An arginine, long and positively charged, stands at the start of a helix on the target, a DUF3168 domain-containing protein from Burkholderiales. The binder is a nanobody, numbered sequentially along its chain rather than by an antibody scheme. Every structure and binding outcome here is computed, and none is measured.

Target sequence: MSLESTLVELIKVRCARVFPDEAPFGTETPYVIYQQVGGDALAYVEGTMPDKRNAHMQIAVWDATRAGAISLALQLEADLVATMKAEPLGAFVSAASDFPDRRGTHQDFSIWWDR

Starting nanobody: QVQLVESGGGLVQAGGSLRLSCAASGNLDGELVVGWYRQTPGSQRELVATINGFEYADAGNTNYVDSVKGRFTISGDNAKNTVYLQMSSLKPEDTAVYYCNLIVVRFGTGELENYWGQGTQVTVSS

In silico complex, binder last:
Amino acid sequence: MSLESTLVELIKVRCARVFPDEAPFGTETPYVIYQQVGGDALAYVEGTMPDKRNAHMQIAVWDATRAGAISLALQLEADLVATMKAEPLGAFVSAASDFPDRRGTHQDFSIWWDR
Amino acid sequence: QVQLVESGGGLVQAGGSLRLSCAASGNLDGELVVGWYRQTPGSQRELVATINGFEYADAGNTNYVDSVKGRFTISGDNAKNTVYLQMSSLKPEDTAVYYCNLIVVRFGTGELENYWGQGTQVTVSS
């Protein structure tokens, strides 16, 4: 399975509404956004390609309340660490919203995966 | 500036029940997430359950890890600033130190504060 497919399947255990980059207009909370915001390309050591890749993933959780977003974010962090061996790159933080009826968090993860 | 005191741990036979309590005191002004975690020696703390605030539990404000779903219930009592973990159908695998966690997101600043209790031992005998 690809990194994206594995990630989406894992998130869907907790929240059915999972989207890359942004949610469709009118999406009801809660929903989760994932976005690859970086990742390191490993340099050749002996002229060979490395067998693992690094992804820097940002996971955003949107809910009607801050507490709702935080509690879902905590569940996702636990699942990602346990199942994908994701490394949190800090605690979740509040995400700004242009919409007054929702609250968000985002948290960054380093995930290594096989080519 | 916030203190959490856990109680209710102890020794119980497999199949039995215990209720853990986590009483919070101090400045609780903010949005609150309360969680129970557990830890066995040599392992990391594992999330068990969360509740949003000290409110009455329902499906919209609580979450559980799969291994305890249907057996454990998290609930709150806003008048006492206390969260409970009702543990039923206990198994030897549930033996651990149980910790209460409180996250406060302060009104105005949005500053996140993270508090832990001292832990309470739960031992489930065969």

Each variant edits the working design, the best nanobody so far. At first this is the starting sequence, which cannot be placed reliably on the target, so its contacts are unknown.

## Variant 1: N52P + I103L

Binder Asn52 lies in the CDR2 loop and Ile103 in CDR3. What happens when one becomes a rigid proline and the other a leucine?

Result: The variant is predicted to bind worse. Its placement is also uncertain, so no contact explains the drop.

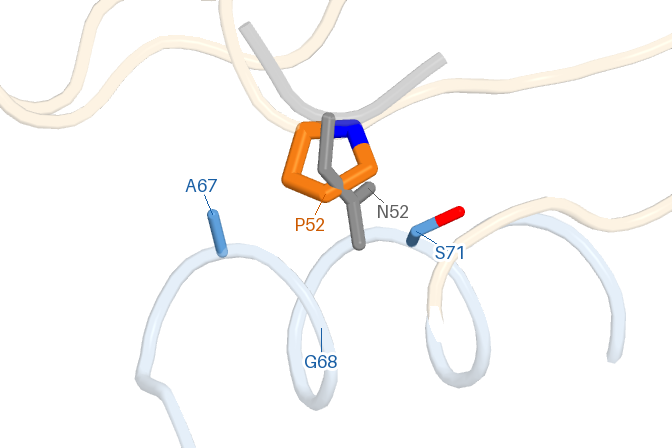
N52P near target Ala67, Gly68 and Ser71, with the old side chain gray, the new one orange and target residues blue. Throughout, dashed lines are the polar contacts of just the one model drawn; the discussion ignores those that don't recur across predictions.

## Variant 2: L32Y + V33I + I103T

How does the binder respond to larger side chains at Leu32 and Val33 in CDR1, with a polar threonine replacing Ile103?

Result: Predicted affinity decreases. The binder still has no dependable position, and the three edits cannot be judged separately.

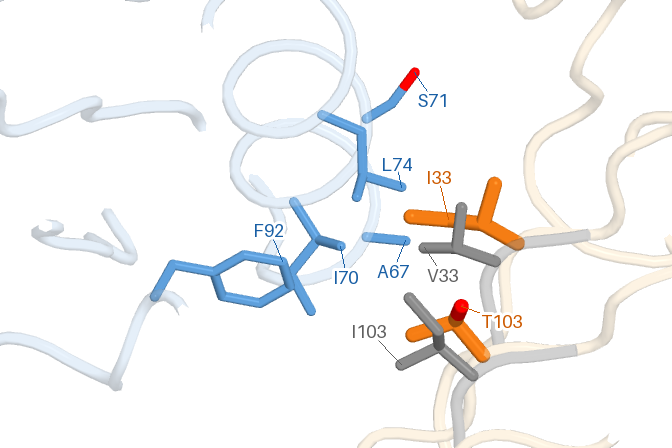
V33I and I103T with target Ala67, Ile70, Ser71, Leu74 and Phe92.

## Variant 3: E31S + N52K

These edits remove the negative charge of Glu31 in CDR1 and add a positive one at position 52. How does a more positive binder fare?

Result: It is predicted to bind more weakly. With the pose unresolved, charge cannot be identified as the cause.

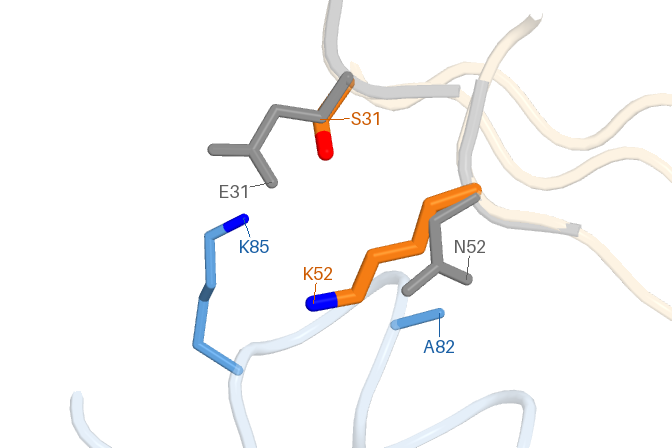
E31S and N52K with target Ala82 and Lys85, the old binder laid onto the new pose.

## Variant 4: N52Y + L112T

What follows if Asn52 gains an aromatic ring while Leu112 in CDR3 becomes smaller and more polar?

Result: This pair is predicted to bind worse, again without a trustworthy interface to inspect.

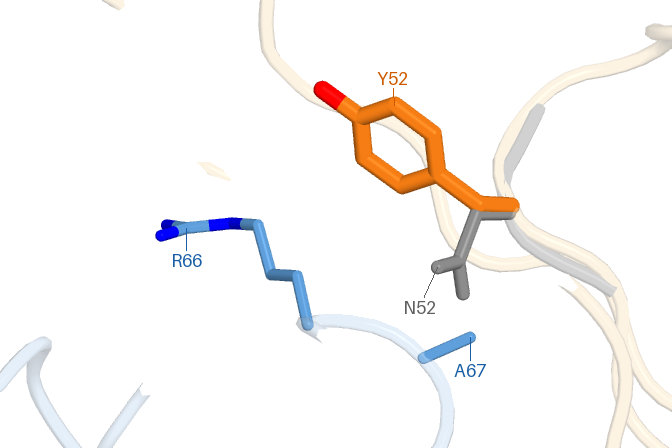
N52Y with target Arg66 and Ala67, the old binder laid onto the new pose.

## Variant 5: E31Q + N52F + I103F

Glutamine keeps the length of Glu31 without its charge. What does it do alongside phenylalanines in CDR2 and CDR3?

Result: Predicted affinity decreases. The added hydrophobic surface finds no well-defined place on the target.

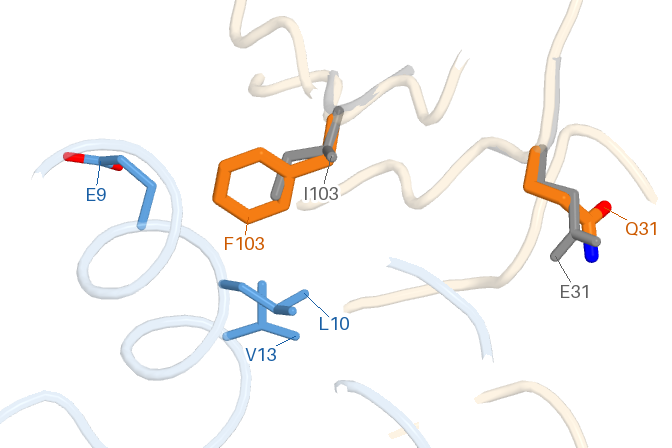
I103F and E31Q with target Glu9, Leu10 and Val13, the old binder laid onto the new pose.

## Variant 6: T50N

Thr50 in CDR2 carries a hydroxyl on a branched side chain. What is the effect of an amide instead?

Result: The nanobody is predicted to bind more weakly. Both poses are doubtful, so this says little about which group suits the target.

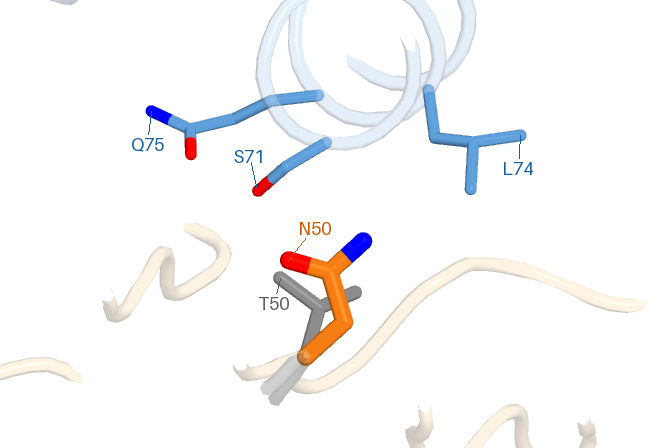
T50N near target Ser71, Leu74 and Gln75.

## Variant 7: L32I + N52H + R106Y

Here Leu32 shifts its branch point, Asn52 becomes histidine, and Arg106 in CDR3 trades its charge for a ring. Which way does the prediction move?

Result: The combination is predicted to bind worse, with no reliable contacts to show why.

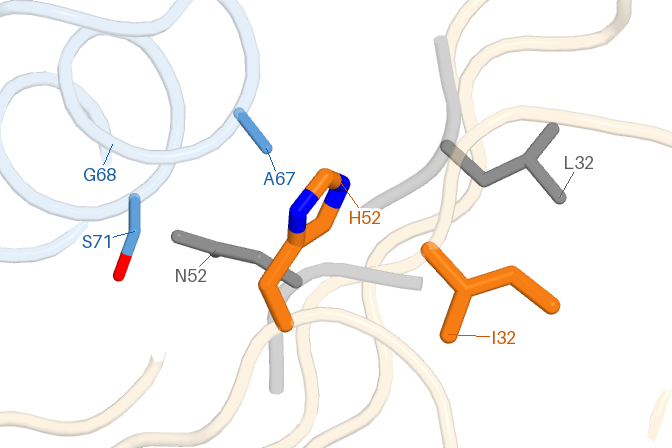
N52H and L32I with target Ala67, Gly68 and Ser71.

## Variant 8: E31S + V105T + L112Y

Each of these edits introduces a hydroxyl, one in CDR1 and the others in CDR3. How do these potential hydrogen-bonding groups perform?

Result: Predicted affinity decreases, and where the binder sits remains an open question.

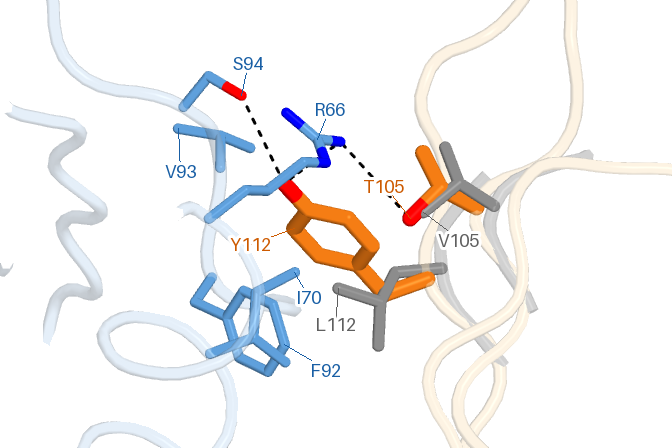
L112Y and V105T with target Arg66, Ile70, Phe92, Val93 and Ser94, the old binder laid onto the new pose.

## Variant 9: V33I

Isoleucine is one carbon larger than Val33. What does that edit do by itself?

Result: The variant is predicted to bind more weakly. Its pose is too uncertain to blame crowding.

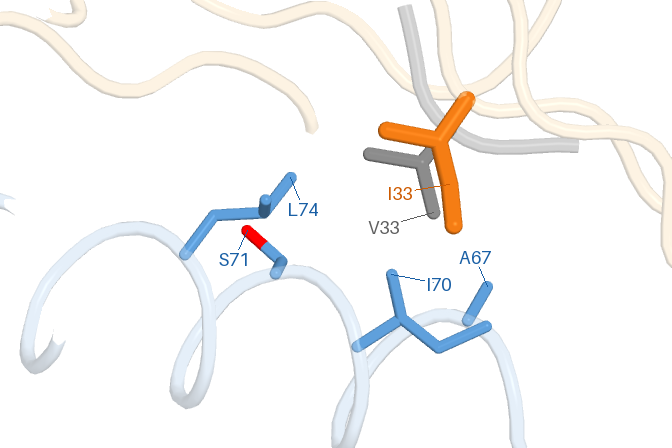
V33I near target Ala67, Ile70, Ser71 and Leu74.

## Variant 10: E31D + N52P

Aspartate keeps the charge of Glu31 on a shorter arm. How does it pair with proline at position 52?

Result: Together they are predicted to bind worse. The interface stays undefined, leaving the reason unknown.

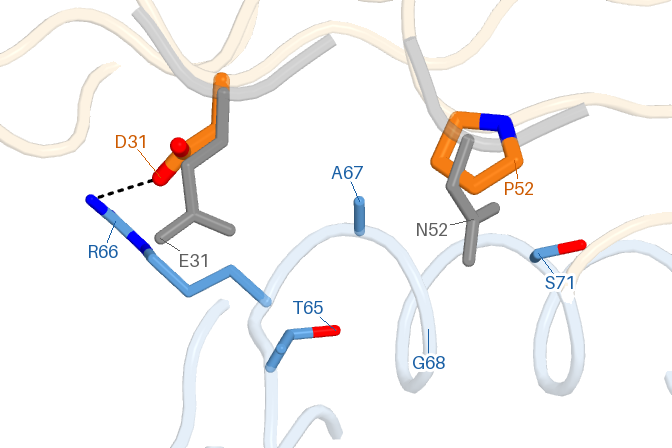
E31D and N52P with target Thr65, Arg66, Ala67, Gly68 and Ser71.

## Variant 11: L32F + N52F

What if both Leu32 and Asn52 become phenylalanine, putting a flat, nonpolar ring in each of CDR1 and CDR2?

Result: Predicted affinity decreases, and no convincing binding mode emerges.

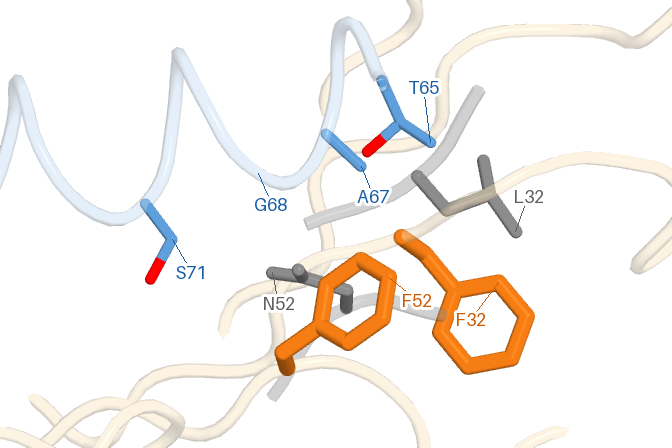
N52F and L32F with target Thr65, Ala67, Gly68 and Ser71.

## Variant 12: N52I

Isoleucine is close to Asn52 in size, but branched and nonpolar. What comes of this exchange alone?

Result: The variant is predicted to bind far more tightly, and it becomes the working design. The nanobody now has a defined pose, with Ile52 resting against target Ala67 and Ser71.

These small residues lie a turn apart on the helix, and a compact hydrocarbon can probably cover them without burying an unpaired polar group. Proline, lysine, histidine and the aromatic rings may fit less well, though each came with other edits.

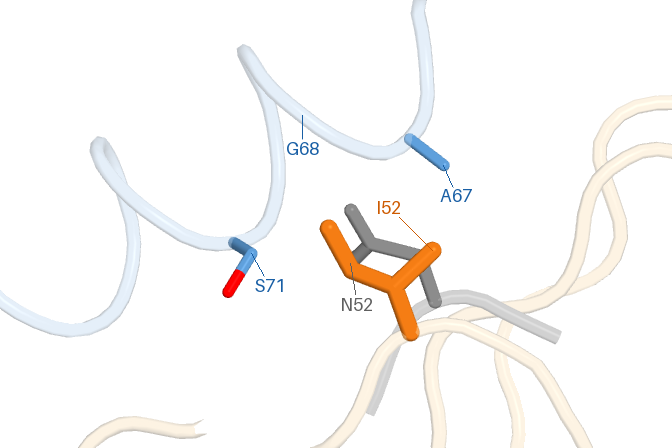
N52I near target Ala67, Gly68 and Ser71.

## Variant 13: Y56S + G110E

Binder Tyr56 in CDR2 makes no lasting contact, while Gly110 in CDR3 hydrogen-bonds through its backbone to target Arg66. What happens when the first shrinks and the second gains an acid?

Result: Predicted affinity increases, and both edits are carried forward. Ser56 also stays clear of the target, and Glu110 keeps the backbone bond. A negative charge near Arg66 plausibly helps, but the contacts at these positions are unchanged and neither edit is tested alone.

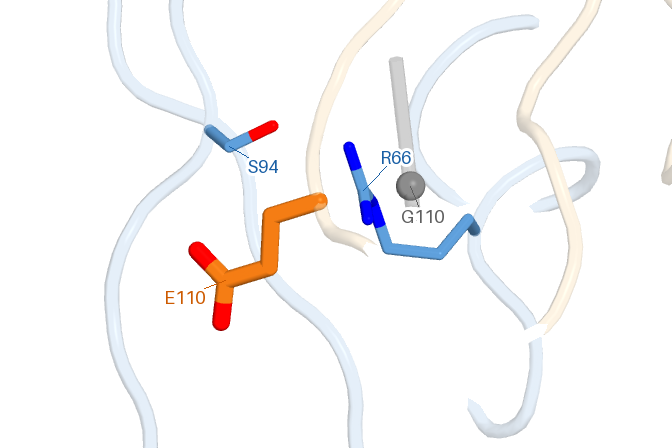
G110E near target Arg66 and Ser94.

## Variant 14: V33Y + T109Y + L112R

Binder Val33 lies against target Ala67 and Ile70, and Leu112 against target Phe92, while Thr109 has no consistent partner. How does the interface take tyrosines at 33 and 109 and an arginine at 112?

Result: The variant is predicted to bind far worse, so the working design stands. The defined pose is lost. Tyrosine may be too large for the place valine fills, and arginine brings positive charge to a nonpolar contact near target Arg66. Any of the edits could be responsible.

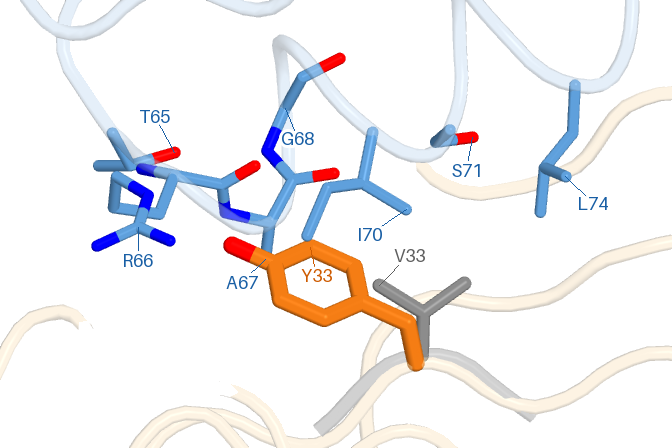
V33Y with target Arg66, Ala67, Ile70 and Ser71, the variant laid onto the earlier design's pose.

## Variant 15: E31D + L112A

Binder Glu31 hydrogen-bonds to the backbone of target Arg66 and Ala67 and lies along Arg66. Leu112 meets target Phe92. What does shortening both side chains do?

Result: Predicted affinity decreases, and the edits are dropped. Asp31 loses the hydrogen bonds and only grazes Ala67. Ala112 leaves Phe92 and just brushes target Arg66 and Ile70.

Reach probably matters at both positions, though their shares cannot be separated. The first turn of a helix exposes backbone NH groups that suit a carboxylate, and aspartate seems too short to get there.

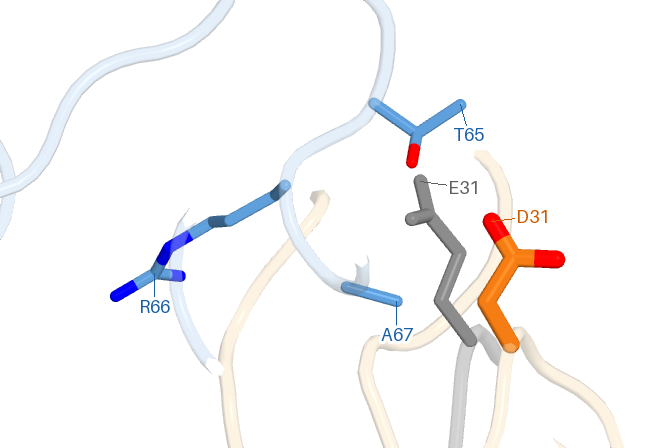
E31D near target Thr65, Arg66 and Ala67.

## Variant 16: L32I + T50N + F107Y

Binder Leu32 skims target Ala67, Thr50 lightly touches target Ser71 and Leu74, and Phe107 in CDR3 has no regular contact. What do isoleucine, asparagine and tyrosine make of these positions?

Result: The variant is predicted to bind better and becomes the working design. Asn50 settles against Ser71 and hydrogen-bonds to its backbone, while Ile32 and Tyr107 behave much like their predecessors. In the binder's framework, Leu47 now meets target Gln75, and the backbone of Tyr64 hydrogen-bonds to that same residue.

Asn50 is the most visible change, but it cannot take sole credit. T50N alone lowered predicted affinity in the starting sequence, so any benefit probably depends on its surroundings, such as the pose established with Ile52.

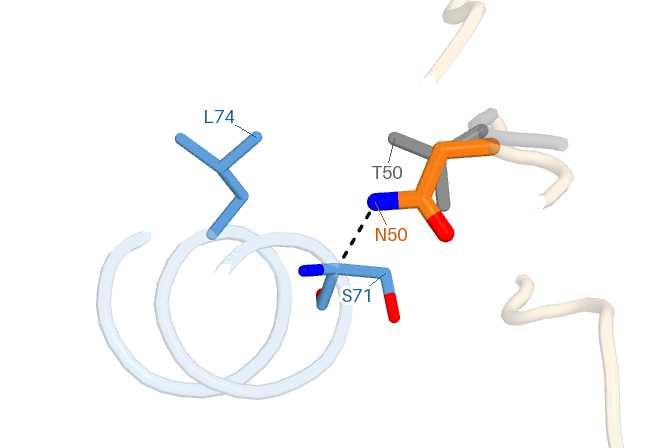
T50N near target Ser71 and Leu74.

## Variant 17: I32F

Binder Ile32 makes only glancing contact with target Ala67. What does a larger, aromatic side chain do here?

Result: The nanobody is predicted to bind far more weakly, and Ile32 stays. Phe32 touches Ala67 just as faintly, but other contacts shift. Binder Glu31 loses its packing and hydrogen bond with target Arg66, and Asn50 no longer sits snugly against target Ser71. New hydrogen bonds from binder Asn50 and Asn63 to Ser71, and contact between Leu112 and target Ile70, do not compensate.

The ring probably disturbs CDR1 and displaces Glu31. A residue can matter through its neighbors even when it hardly meets the target.

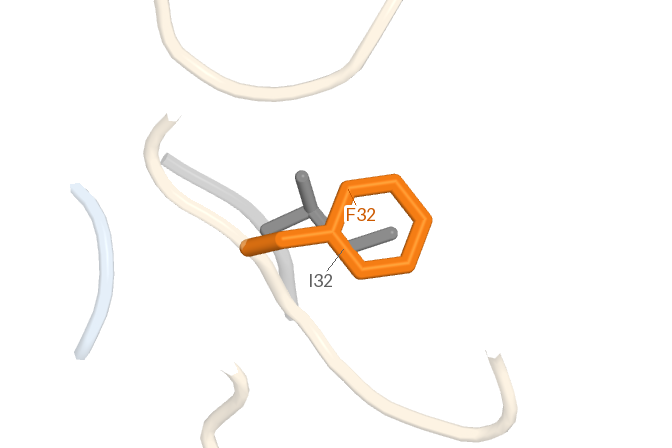
A close-up of I32F, with no target residue near enough to be drawn.

## Variant 18: N50Y

Binder Asn50 nestles against target Ser71 and hydrogen-bonds to its backbone. Tyrosine can also donate a hydrogen bond, from farther out. How does it compare?

Result: Predicted affinity decreases sharply, and the edit is discarded. The binder can no longer be placed with confidence. A space that accommodates threonine or asparagine is probably too tight for the ring.

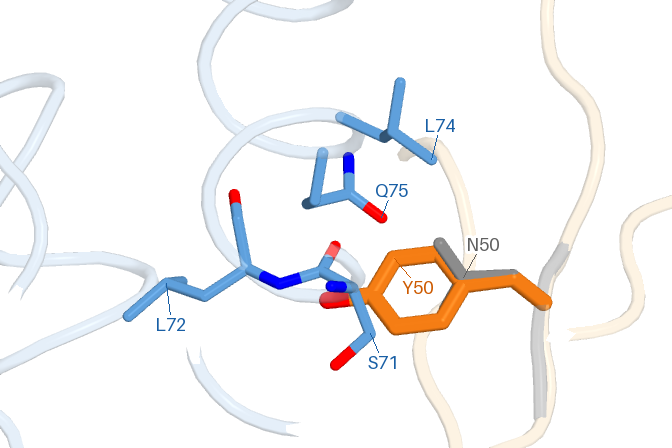
N50Y with target Ser71, Leu72, Leu74 and Gln75, the variant laid onto the earlier design's pose.

## The design and its site

The best design is variant 16, carrying L32I + T50N + N52I + Y56S + F107Y + G110E. It is predicted to bind far better than the start, and its modelled interface is moderately confident.

Final nanobody: QVQLVESGGGLVQAGGSLRLSCAASGNLDGEIVVGWYRQTPGSQRELVANIIGFESADAGNTNYVDSVKGRFTISGDNAKNTVYLQMSSLKPEDTAVYYCNLIVVRYGTEELENYWGQGTQVTVSS

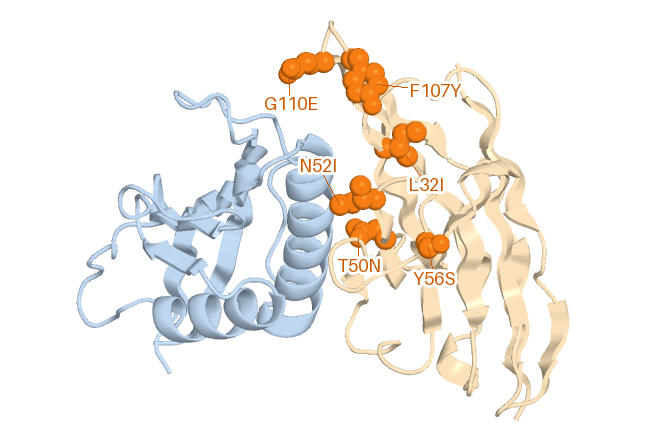
The final complex, with the target pale blue, the binder pale orange and side chains that differ from the start as orange spheres.

Around target Arg66, the predictions favor acids with enough reach. Binder Glu31 bonds to the backbone at the start of the helix, Glu110 forms a salt bridge with the arginine in the final model, and Val105 lies against it.

Along target Ala67, Ile70 and Ser71, they favor compact side chains. Ile52 is the best-supported choice, since that edit alone gives a large predicted gain. Val33 supplies further nonpolar contact, and Asn50 offers a small hydrogen-bond donor to the Ser71 backbone. The neighboring nonpolar patch suits medium-sized hydrocarbons, with binder Ile103 against target Ile70 and Phe92, and Leu112 against Phe92.

The framework also contributes, although no variant edits it. Binder Leu47 contacts target Gln75 and Ala78, Asn63 meets Gln75, and the Tyr64 backbone bonds to target Arg14 and Gln75. Binder Asp66 forms a salt bridge with Arg14, while binder Lys69 sits near that arginine and may repel it.

The predictions argue most clearly against aromatic bulk at binder positions 32 and 50. With less certainty, because those edits came in groups, they also disfavor rings at 33 and 52, a shorter acid at 31, and a small or positively charged residue at 112.